# Antibody variants against a PepSY domain-containing protein

This site on a PepSY domain-containing protein from Oceanospirillales posed a problem of mixed chemistry: an antibody had to accommodate charged side chains, serine hydroxyls and nonpolar groups lying close together on helices and loops.

Target sequence: MKALLLSALLTLSAFSGTAQAHGDHGMLDERGAMGLAARVVQKMTIRDYGFTAGQLDSSWQSISKDQVVLKESGPGFYVVEITKVGSEEKVYVKVLENGDISDVSKVYPF

Starting antibody Fv: VH: QVQLVQSGAEVKKPGASVKVSCKASGYTFTSHYIHWVRQAPGQGLEWMGYIYPKDGITKYNEKFKGKATMTSDTSASTAYMELSSLRSDDTAVYYCARAGDDGLTFGYWGQGTTVTVSS VL: DIVMTQSPSTLSASVGDRVTITCKASQSVMGNLAWYQQKPGKAPKLLISDASTLQSGVPSRFSGSGSGTEFTLTISSLQPDDFATYFCQQYLWKPYTFGQGTKLEIK

In silico complex, binder last:
């Protein structure tokens, strides 16, 4: 509940006016999920949103596209993997097709 | 009221270095990112990188790695950017800017520091 | 790097005109776009974040719209204080890149 409400706020901030979702109803596609995941991780450097990973350190603030890969595509969701530059450290963002963030964790699978 | 005050204009010869200061006031210095942006004469704006004063972590635009070094002194509420091995094409105005709560949009800017590199 | 291309490069207009400046990204930046105003010899001033969120103290005649790759800044009734250069900036993917600028001049 708390994480879904925070995810809705982040989604509104990041996706205002975008139609990049997969399907006819503004659902996210893979590229939209990857962009949203990067923005969520960036925001998590500023405060704790209650996700499993907690607040991230400031090295996660600036994300290049090459740090971001699609880890899993499942029914109604994506898992996006983001790797820290110069490190094997990763975070995993579970993104629902409606733009909500289910959780962010340093451990995969969830 | 948030204010960023930068050091004065610098004239340097090729090969020298310069260190620009950015003194912050009106907020908790460690609570927000400081970004650096340059503007060459008659040109647009280029993002150079950031420092987070709370932990001292920096990230750079790849174009400026090895050219720019960003540091901060939390006891003086001051961010610094050093440019090394100056060339004439480093002539520009250099701005510091404080990011807002998103860490990436620049609501507060220093007045700019003109660095001129000429023989 | 994401290339931000503004149109037009120079725009001549009269006080009271409605003006529109466009910004095109070489790939989607979703809603992660800001607009800045810069007057000669001054630092940029943030006008709009998140494509459409007007910043505190910015006159309501300024508005932003768009998403993905195409964005617009609109001034509904141009005032003398609005003659300046305007820049868009994307902040989704590092490096964060600016458009080349649009100079708004008195006709």
């Amino acid at each position: 509940m708390k994480a879904l409400l925070l995810s809705a706020l982040l989604t509104l901030s990041a996706f205002s006016g975008t139609a990049q979702a997969h399907g006819d109803h503004g659902m996210l596609d893979e590229r939209g999920a990857m962009g949203l995941a990067a923005r969520v991780v960036q925001k998590m450097t500023i405060r704790d949103y209650g996700f499993t990973a907690g607040q991230l350190d400031s090295s996660w603030q600036s994300i290049s596209k090459d740090q971001v890969v699609l880890k899993e595509s499942g029914p109604g969701f994506y898992v996006v993997e983001i790797t820290k530059v110069g490190s094997e450290e990763k975070v995993y963002v579970k993104v629902l097709e409606n733009g909500d963030i289910s959780d962010v964790s340093k451990v995969y699978p969830f | 009221q948030v204010q960023l005050v930068q050091s004065g204009a610098e004239v340097k010869k090729p090969g020298a270095s310069v260190k620009v200061s950015c003194k912050a006031s009106g907020y908790t210095f460690t609570s927000h990112y400081i970004h650096w942006v340059r503007q060459a004469p008659g040109q647009g704006l280029e993002w150079m990188g950031y420092i987070y004063p709370k932990d001292g972590i920096t990230k750079y635009n790849e174009k400026f790695k090895g050219k720019a070094t960003m540091t901060s002194d939390t006891s003086a509420s001051t961010a610094y950017m050093e440019l090394s091995s100056l060339r004439s094409d480093d002539t520009a105005v250099y701005y510091c800017a404080r990011a807002g709560d998103d860490g990436l949009t620049f609501g507060y800017w220093g007045q700019g520091t003109t660095v001129t590199v000429s023989s | 790097d994401i290339v931000m291309t503004q149109s037009p490069s120079t725009l001549s207009a009269s006080v009271g005109d409605r003006v529109t400046i466009t910004c095109k990204a070489s790939q989607s930046v979703m809603g992660n776009l800001a607009w800045y105003q810069q007057k000669p010899g001054k630092a940029p001033k943030l006008l709009i974040s998140d494509a459409s969120t007007l910043q505190s103290g910015v006159p309501s005649r300024f508005s932003g719209s768009g998403s993905g790759t195409e964005f617009t800044l609109t001034i509904s009734s141009l005032q003398p204080d609005d003659f300046a250069t305007y820049f868009c900036q994307q902040y989704l993917w590092k490096p964060y890149t600016f458009g080349q600028g649009t100079k708004l001049e008195i006709k």

All structures and changes in binding were computational predictions, and none was checked by experiment. Numbering is sequential along each chain. Antibody residues carry the prefix VH or VL, and unprefixed residues belong to the target. Each variant was compared with its parent, the best design up to that point.

(1) VH H32Y/Y33A/I57E replaced a histidine without steady contacts, a tyrosine that hydrogen-bonded to Thr45 and lay against Ile46, Ser58 and Gln61, and an isoleucine touching Ser58 and Ser59. Predicted binding was greatly reduced. No reliable complex emerged; losing the well-connected tyrosine was one plausible cause.

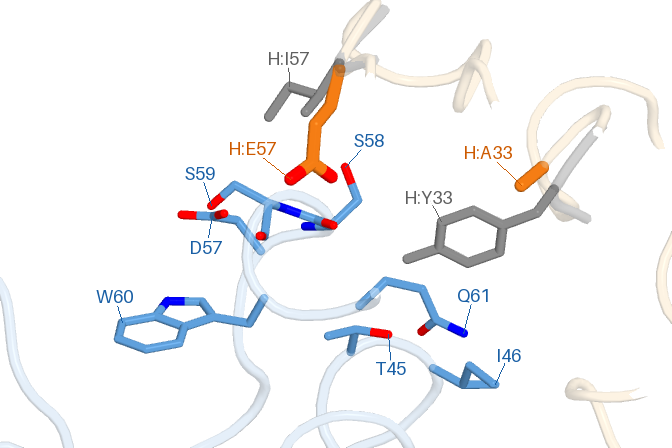
VH Y33A/I57E overlaid on the parent's pose near Thr45, Ser58 and Gln61, with old side chains gray, new ones orange and target residues blue. Throughout, dashed lines are the polar contacts of just the one model drawn; only those that persist from model to model count as bonds in the text.

(2) VH I57R and VL M30D/Y96Q altered contacts with Ser58 and Ser59, with Gly35, and with Ser62, respectively, the last including a hydrogen bond. A large predicted loss followed. The binding geometry was uncertain, but placing charges at two nonpolar contacts may have been costly.

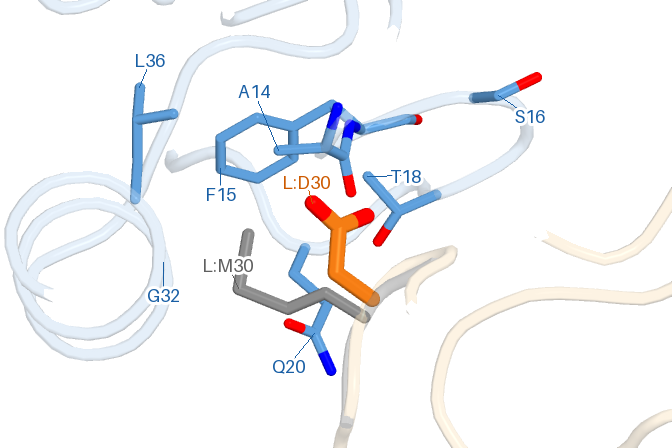
VL M30D overlaid on the parent's pose near Ser16, Gln20 and Leu36.

(3) VL M30W/D50Y/L92T replaced two residues resting on Gly35 and an aspartate salt-bridged to Arg39. The VL Leu92 backbone also hydrogen-bonded to Gln42. Predicted affinity decreased sharply. The antibody could not be placed reliably, and removal of the charge pair possibly contributed.

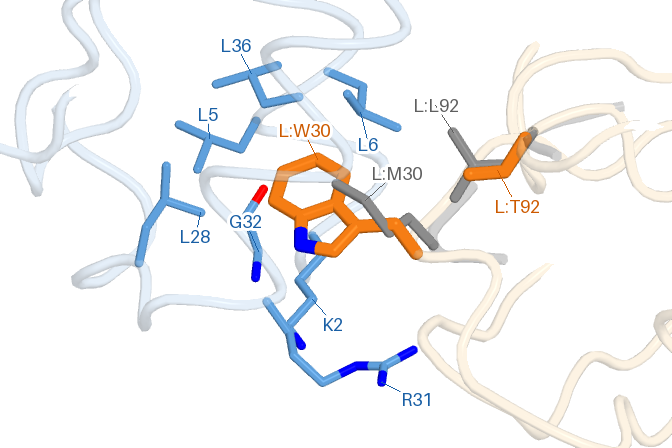
VL M30W/L92T with Leu28, Arg31 and Leu36.

(4) VL K94L replaced a CDR-L3 lysine that touched Ser62 and shared a backbone hydrogen bond with Ile63. The predicted gain was large, and this variant became the parent. Leucine kept those interactions and added packing against Ile63 and Ser64, suggesting that a nonpolar side chain suited this loop better. The antibody also shifted: VH Tyr33 exchanged its hydrogen bond to Thr45 for one to the Ser59 backbone, while Ser58 lost its bond to VH Tyr50 and gained one to the VH Ser31 backbone.

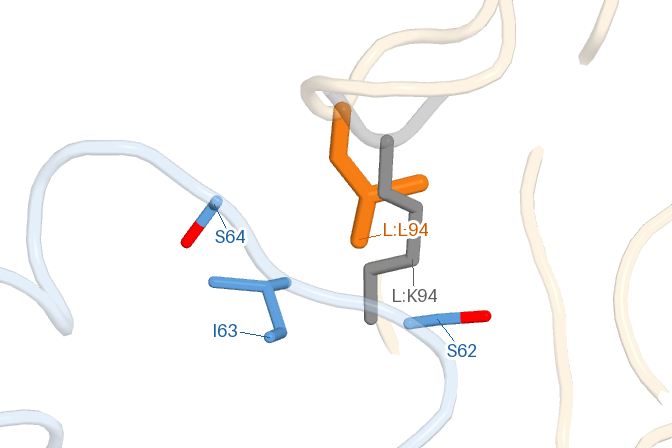
VL K94L with Ser62, Ile63 and Ser64.

(5) VH I57F enlarged a CDR-H2 residue that now rested on Gly86. The predicted effect was strongly negative. Phenylalanine reached both Val85 and Gly86, while VL Leu92 lost contact with Arg39. These modest changes did not explain the size of the loss.

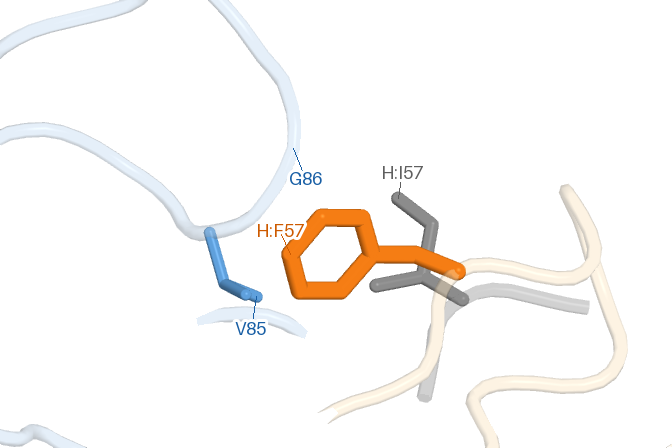
VH I57F with Val85 and Gly86.

(6) VL G31L/D50T/L94H replaced a glycine grazing Ser16 and Arg39, the aspartate paired with Arg39 and Lys43, and the leucine lying along Ser62 to Ser64. Predicted binding was much reduced, and no dependable pose resulted. Removing the acid, the leucine or both could have been responsible.

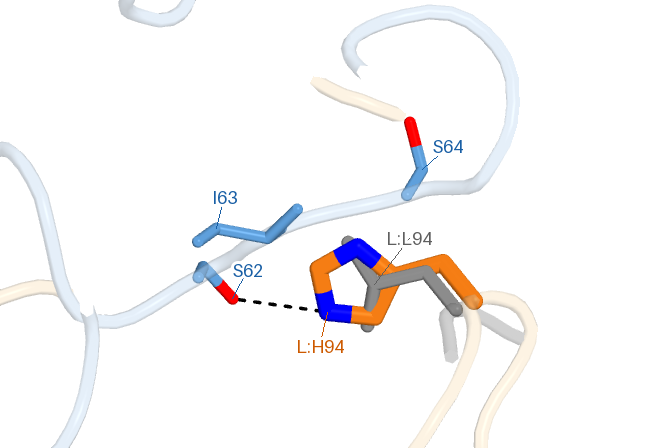
VL L94H with Ser62, Ile63 and Ser64.

(7) VH Y33R/Y52F and VL G31T replaced tyrosines hydrogen-bonded to the Ser59 backbone and to Ser58, respectively, and the glycine near Arg39. The result was a predicted loss. Arginine bonded to Ser58 and Gln61, and threonine to Arg39, but phenylalanine only brushed Ser58, which also lost its bond to VH Ser31. The new hydrogen bonds apparently did not compensate.

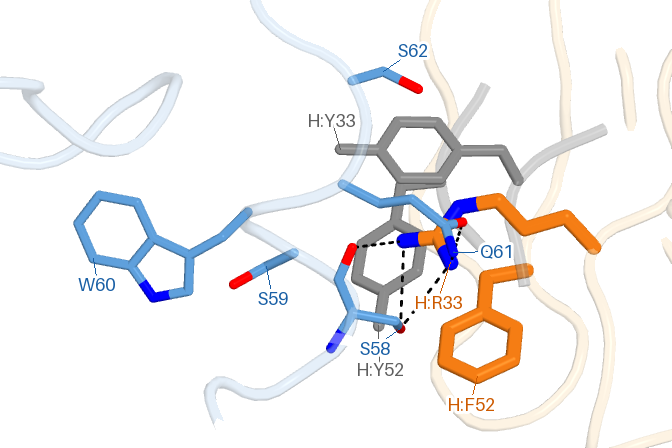
VH Y33R/Y52F with Ser58, Ser59 and Gln61.

(8) VL W93N replaced a CDR-L3 tryptophan nestled among Met34, Gly35, Ala38, Ile63, Ser64, Lys65 and Val68. Predicted affinity decreased greatly. No trustworthy complex was obtained, probably because a small polar amide could not cover this largely nonpolar patch.

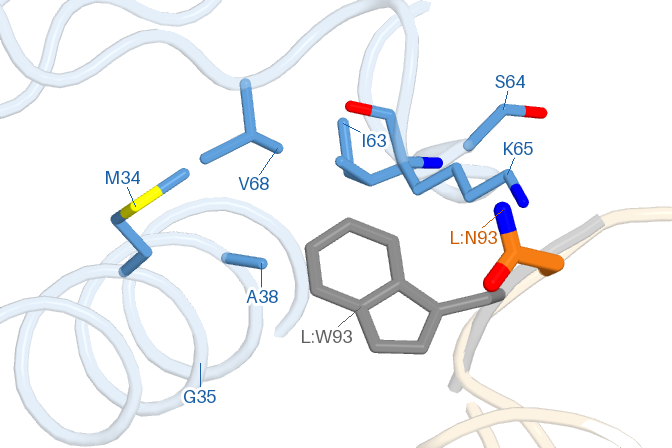
VL W93N with Met34, Ala38, Ile63 and Val68.

(9) VH Y33L and VL M30V/W93F changed the tyrosine touching Ser59, Gln61 and Ser62, the methionine on Gly35 and Leu36, and the same tryptophan. Predicted binding was improved, and all three replacements were carried forward. Leucine made only glancing contacts, valine met Gly35 and Arg39, and phenylalanine retained Ala38, Ile63 and Lys65. VH Tyr52 moved its hydrogen bond from Ser58 to Asp57 and packed against both, which may have helped. No single replacement could be credited.

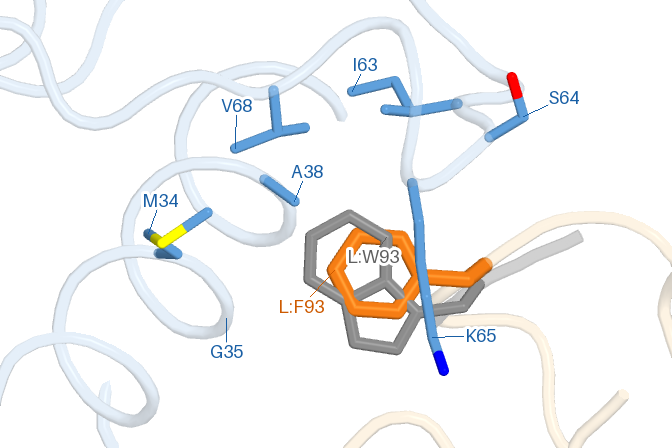
VL W93F with Ala38, Ile63 and Lys65.

(10) VH G103Q/T105G and VL F93W changed a CDR-H3 glycine skimming Ile46, a threonine without steady contacts, and the phenylalanine on Ala38, Ile63 and Lys65. The predicted effect was positive, making this the parent. Tryptophan regained Met34, Ser64 and Val68, while the new VH residues added no contacts themselves. Backbone hydrogen bonds formed from VH Asp102 to Arg47 and from VL Leu92 to Gln42. Both the larger ring and an adjusted CDR-H3 may have contributed.

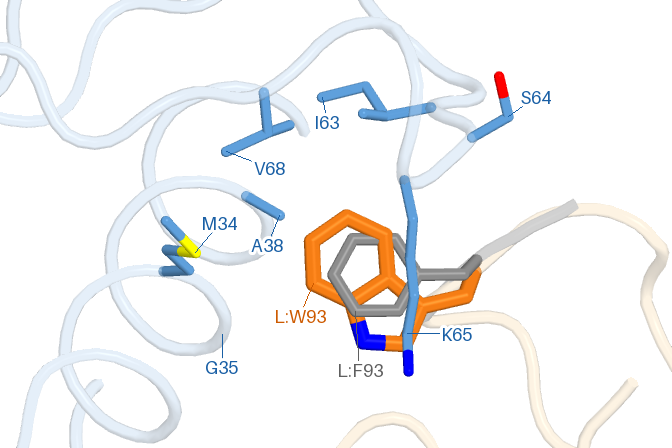
VL F93W with Met34, Ile63 and Val68.

(11) VH S31L/D102S and VL S28T replaced two residues whose backbones bonded to Ser58 and Arg47, and a serine grazing Gln20. Predicted binding was essentially unchanged, and the parent was retained. Both bonds persisted, presumably because they needed no particular side chain; threonine lightly touched Arg31.

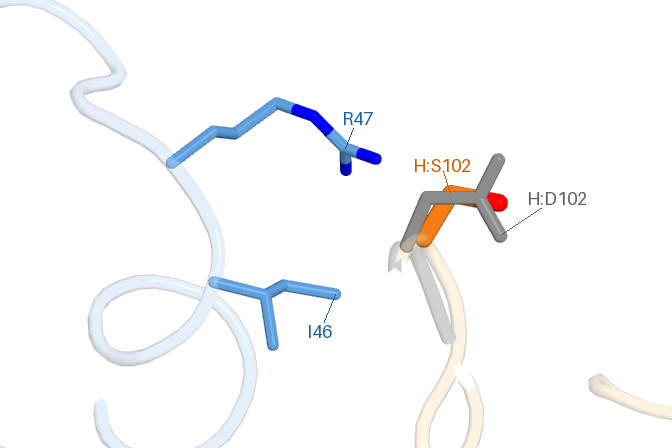
VH D102S with Ile46 and Arg47.

(12) VH Y52L/K54N and VL N32D replaced a tyrosine and a lysine that both engaged Asp57, and an asparagine hydrogen-bonded to Arg39 and Gln42. The predicted effect was about neutral, so the parent stayed. Leucine still touched Ser58 and Ser59, but the Asp57 interactions disappeared. New salt bridges, VL Asp32 to Arg39 and VH Lys59 to Asp66, may have offset this.

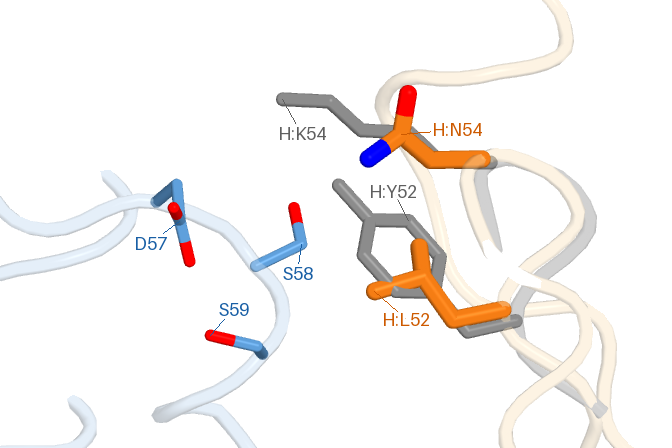
VH Y52L/K54N with Asp57, Ser58 and Ser59.

(13) VL S28G removed the CDR-L1 side chain that brushed Gln20. Predicted affinity stayed about level, and the replacement was not kept. Glycine made no steady contact, consistent with a peripheral position.

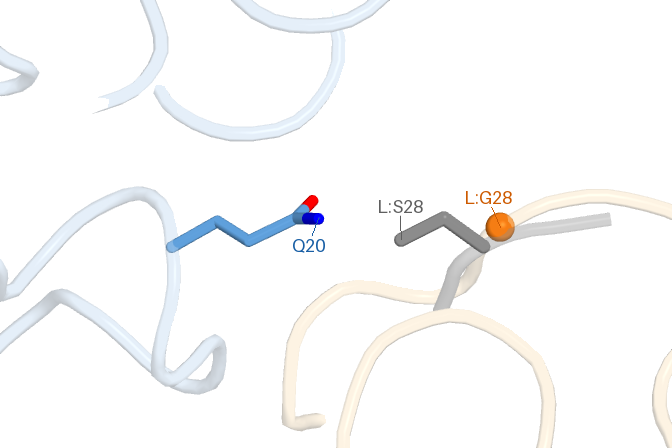
VL S28G with Gln20.

(14) VH Y52Q and VL V30S/W93I replaced the tyrosine bonded to Asp57, the valine against Ser16, Gln20, Gly35 and Arg39, and the tryptophan reaching Met34, Ala38 and Val68. Predicted binding was reduced. Glutamine bonded to Ser59, serine made only faint contacts, and isoleucine kept just Ile63 to Lys65. Diminished nonpolar packing was a likely cause, alongside lost hydrogen bonds to Lys65 and Gln42.

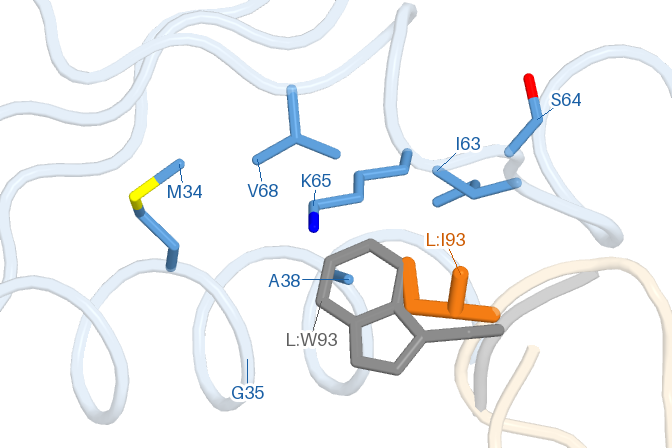
VL W93I with Met34, Ala38, Ile63 and Lys65.

(15) VH Q103S and VL G31Q/L92W changed residues skimming Ile46 and Arg39, and the leucine against Ala38 and Arg39 whose backbone bonded to Gln42. Predicted affinity decreased. Serine and glutamine remained marginal, while tryptophan lay on Gly35 and Arg39 without the Gln42 bond. Hydrogen bonds to Asp57 and Arg47 also vanished, suggesting that added bulk disturbed the wider fit.

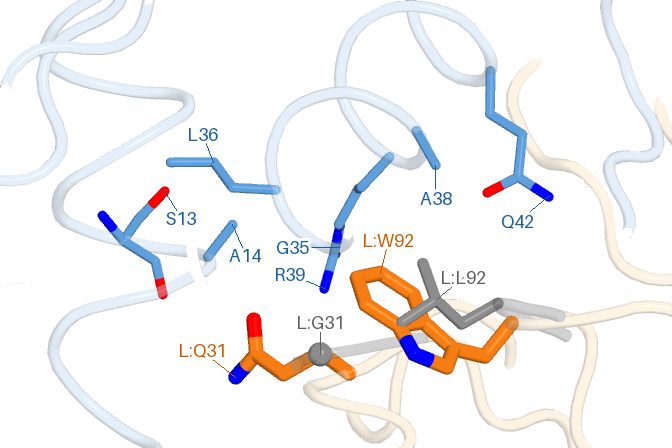
VL G31Q/L92W with Gly35, Ala38, Arg39 and Gln42.

(16) VH L33N/Y52M and VL G31N replaced a leucine loosely touching Ser58, Gln61 and Ser62, the tyrosine on Asp57 to Ser59, and the glycine near Arg39. There was no clear predicted gain or loss. VH Asn33 bonded to the Ser58 backbone and methionine met Ser59 and Val85, perhaps balancing the lost tyrosine contacts. VL Asn31 remained peripheral.

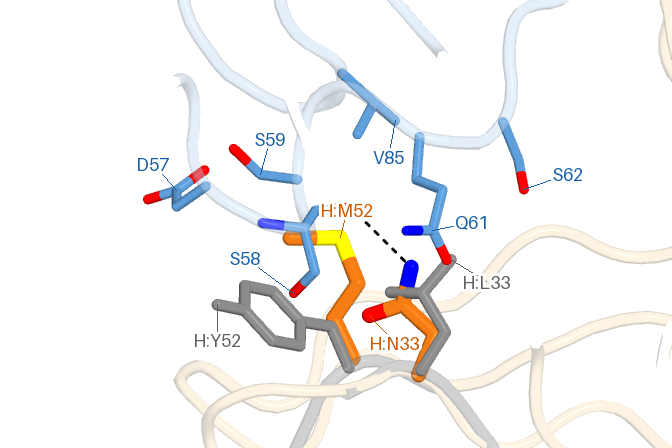
VH L33N/Y52M with Asp57, Ser58, Ser59 and Val85.

Variant 10 was the best design overall, with a large predicted gain over the start. It carried VH Y33L/G103Q/T105G and VL M30V/K94L, and its interface was modelled with confidence.

Final sequence: VH: QVQLVQSGAEVKKPGASVKVSCKASGYTFTSHLIHWVRQAPGQGLEWMGYIYPKDGITKYNEKFKGKATMTSDTSASTAYMELSSLRSDDTAVYYCARAGDDQLGFGYWGQGTTVTVSS VL: DIVMTQSPSTLSASVGDRVTITCKASQSVVGNLAWYQQKPGKAPKLLISDASTLQSGVPSRFSGSGSGTEFTLTISSLQPDDFATYFCQQYLWLPYTFGQGTKLEIK

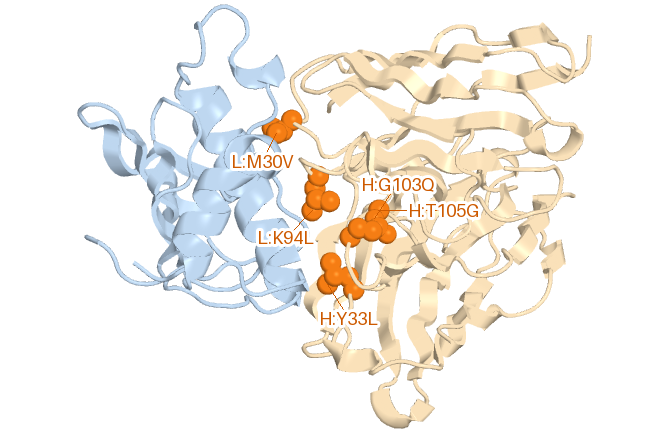
The final complex, with the target pale blue, the antibody pale orange and side chains differing from the start as orange spheres.

The predictions favored a nonpolar CDR-L3 at the center of the interface. Single replacements supported leucine over lysine at VL 94, beside Ser62 to Ser64, and tryptophan over asparagine at VL 93, against Met34, Ala38, Ile63 and Val68. Phenylalanine at VL 93 also appeared in an improved variant, suggesting a preference for an aromatic ring. Combined replacements gave weaker support for keeping VL Asp50 opposite Arg39 and Lys43, and moderately sized nonpolar side chains at VL 30 and VL 92.

VH Tyr52 and VH Lys54 engaged Asp57, although both were replaceable in some combinations. VL 28 and the backbone contacts at VH 31 and VH 102 tolerated the changes tried. The predictions argued most clearly against asparagine at VL 93, lysine at VL 94 and phenylalanine in place of VH Ile57, and more tentatively against removing the acid at VL 50 or adding bulk at VL 92.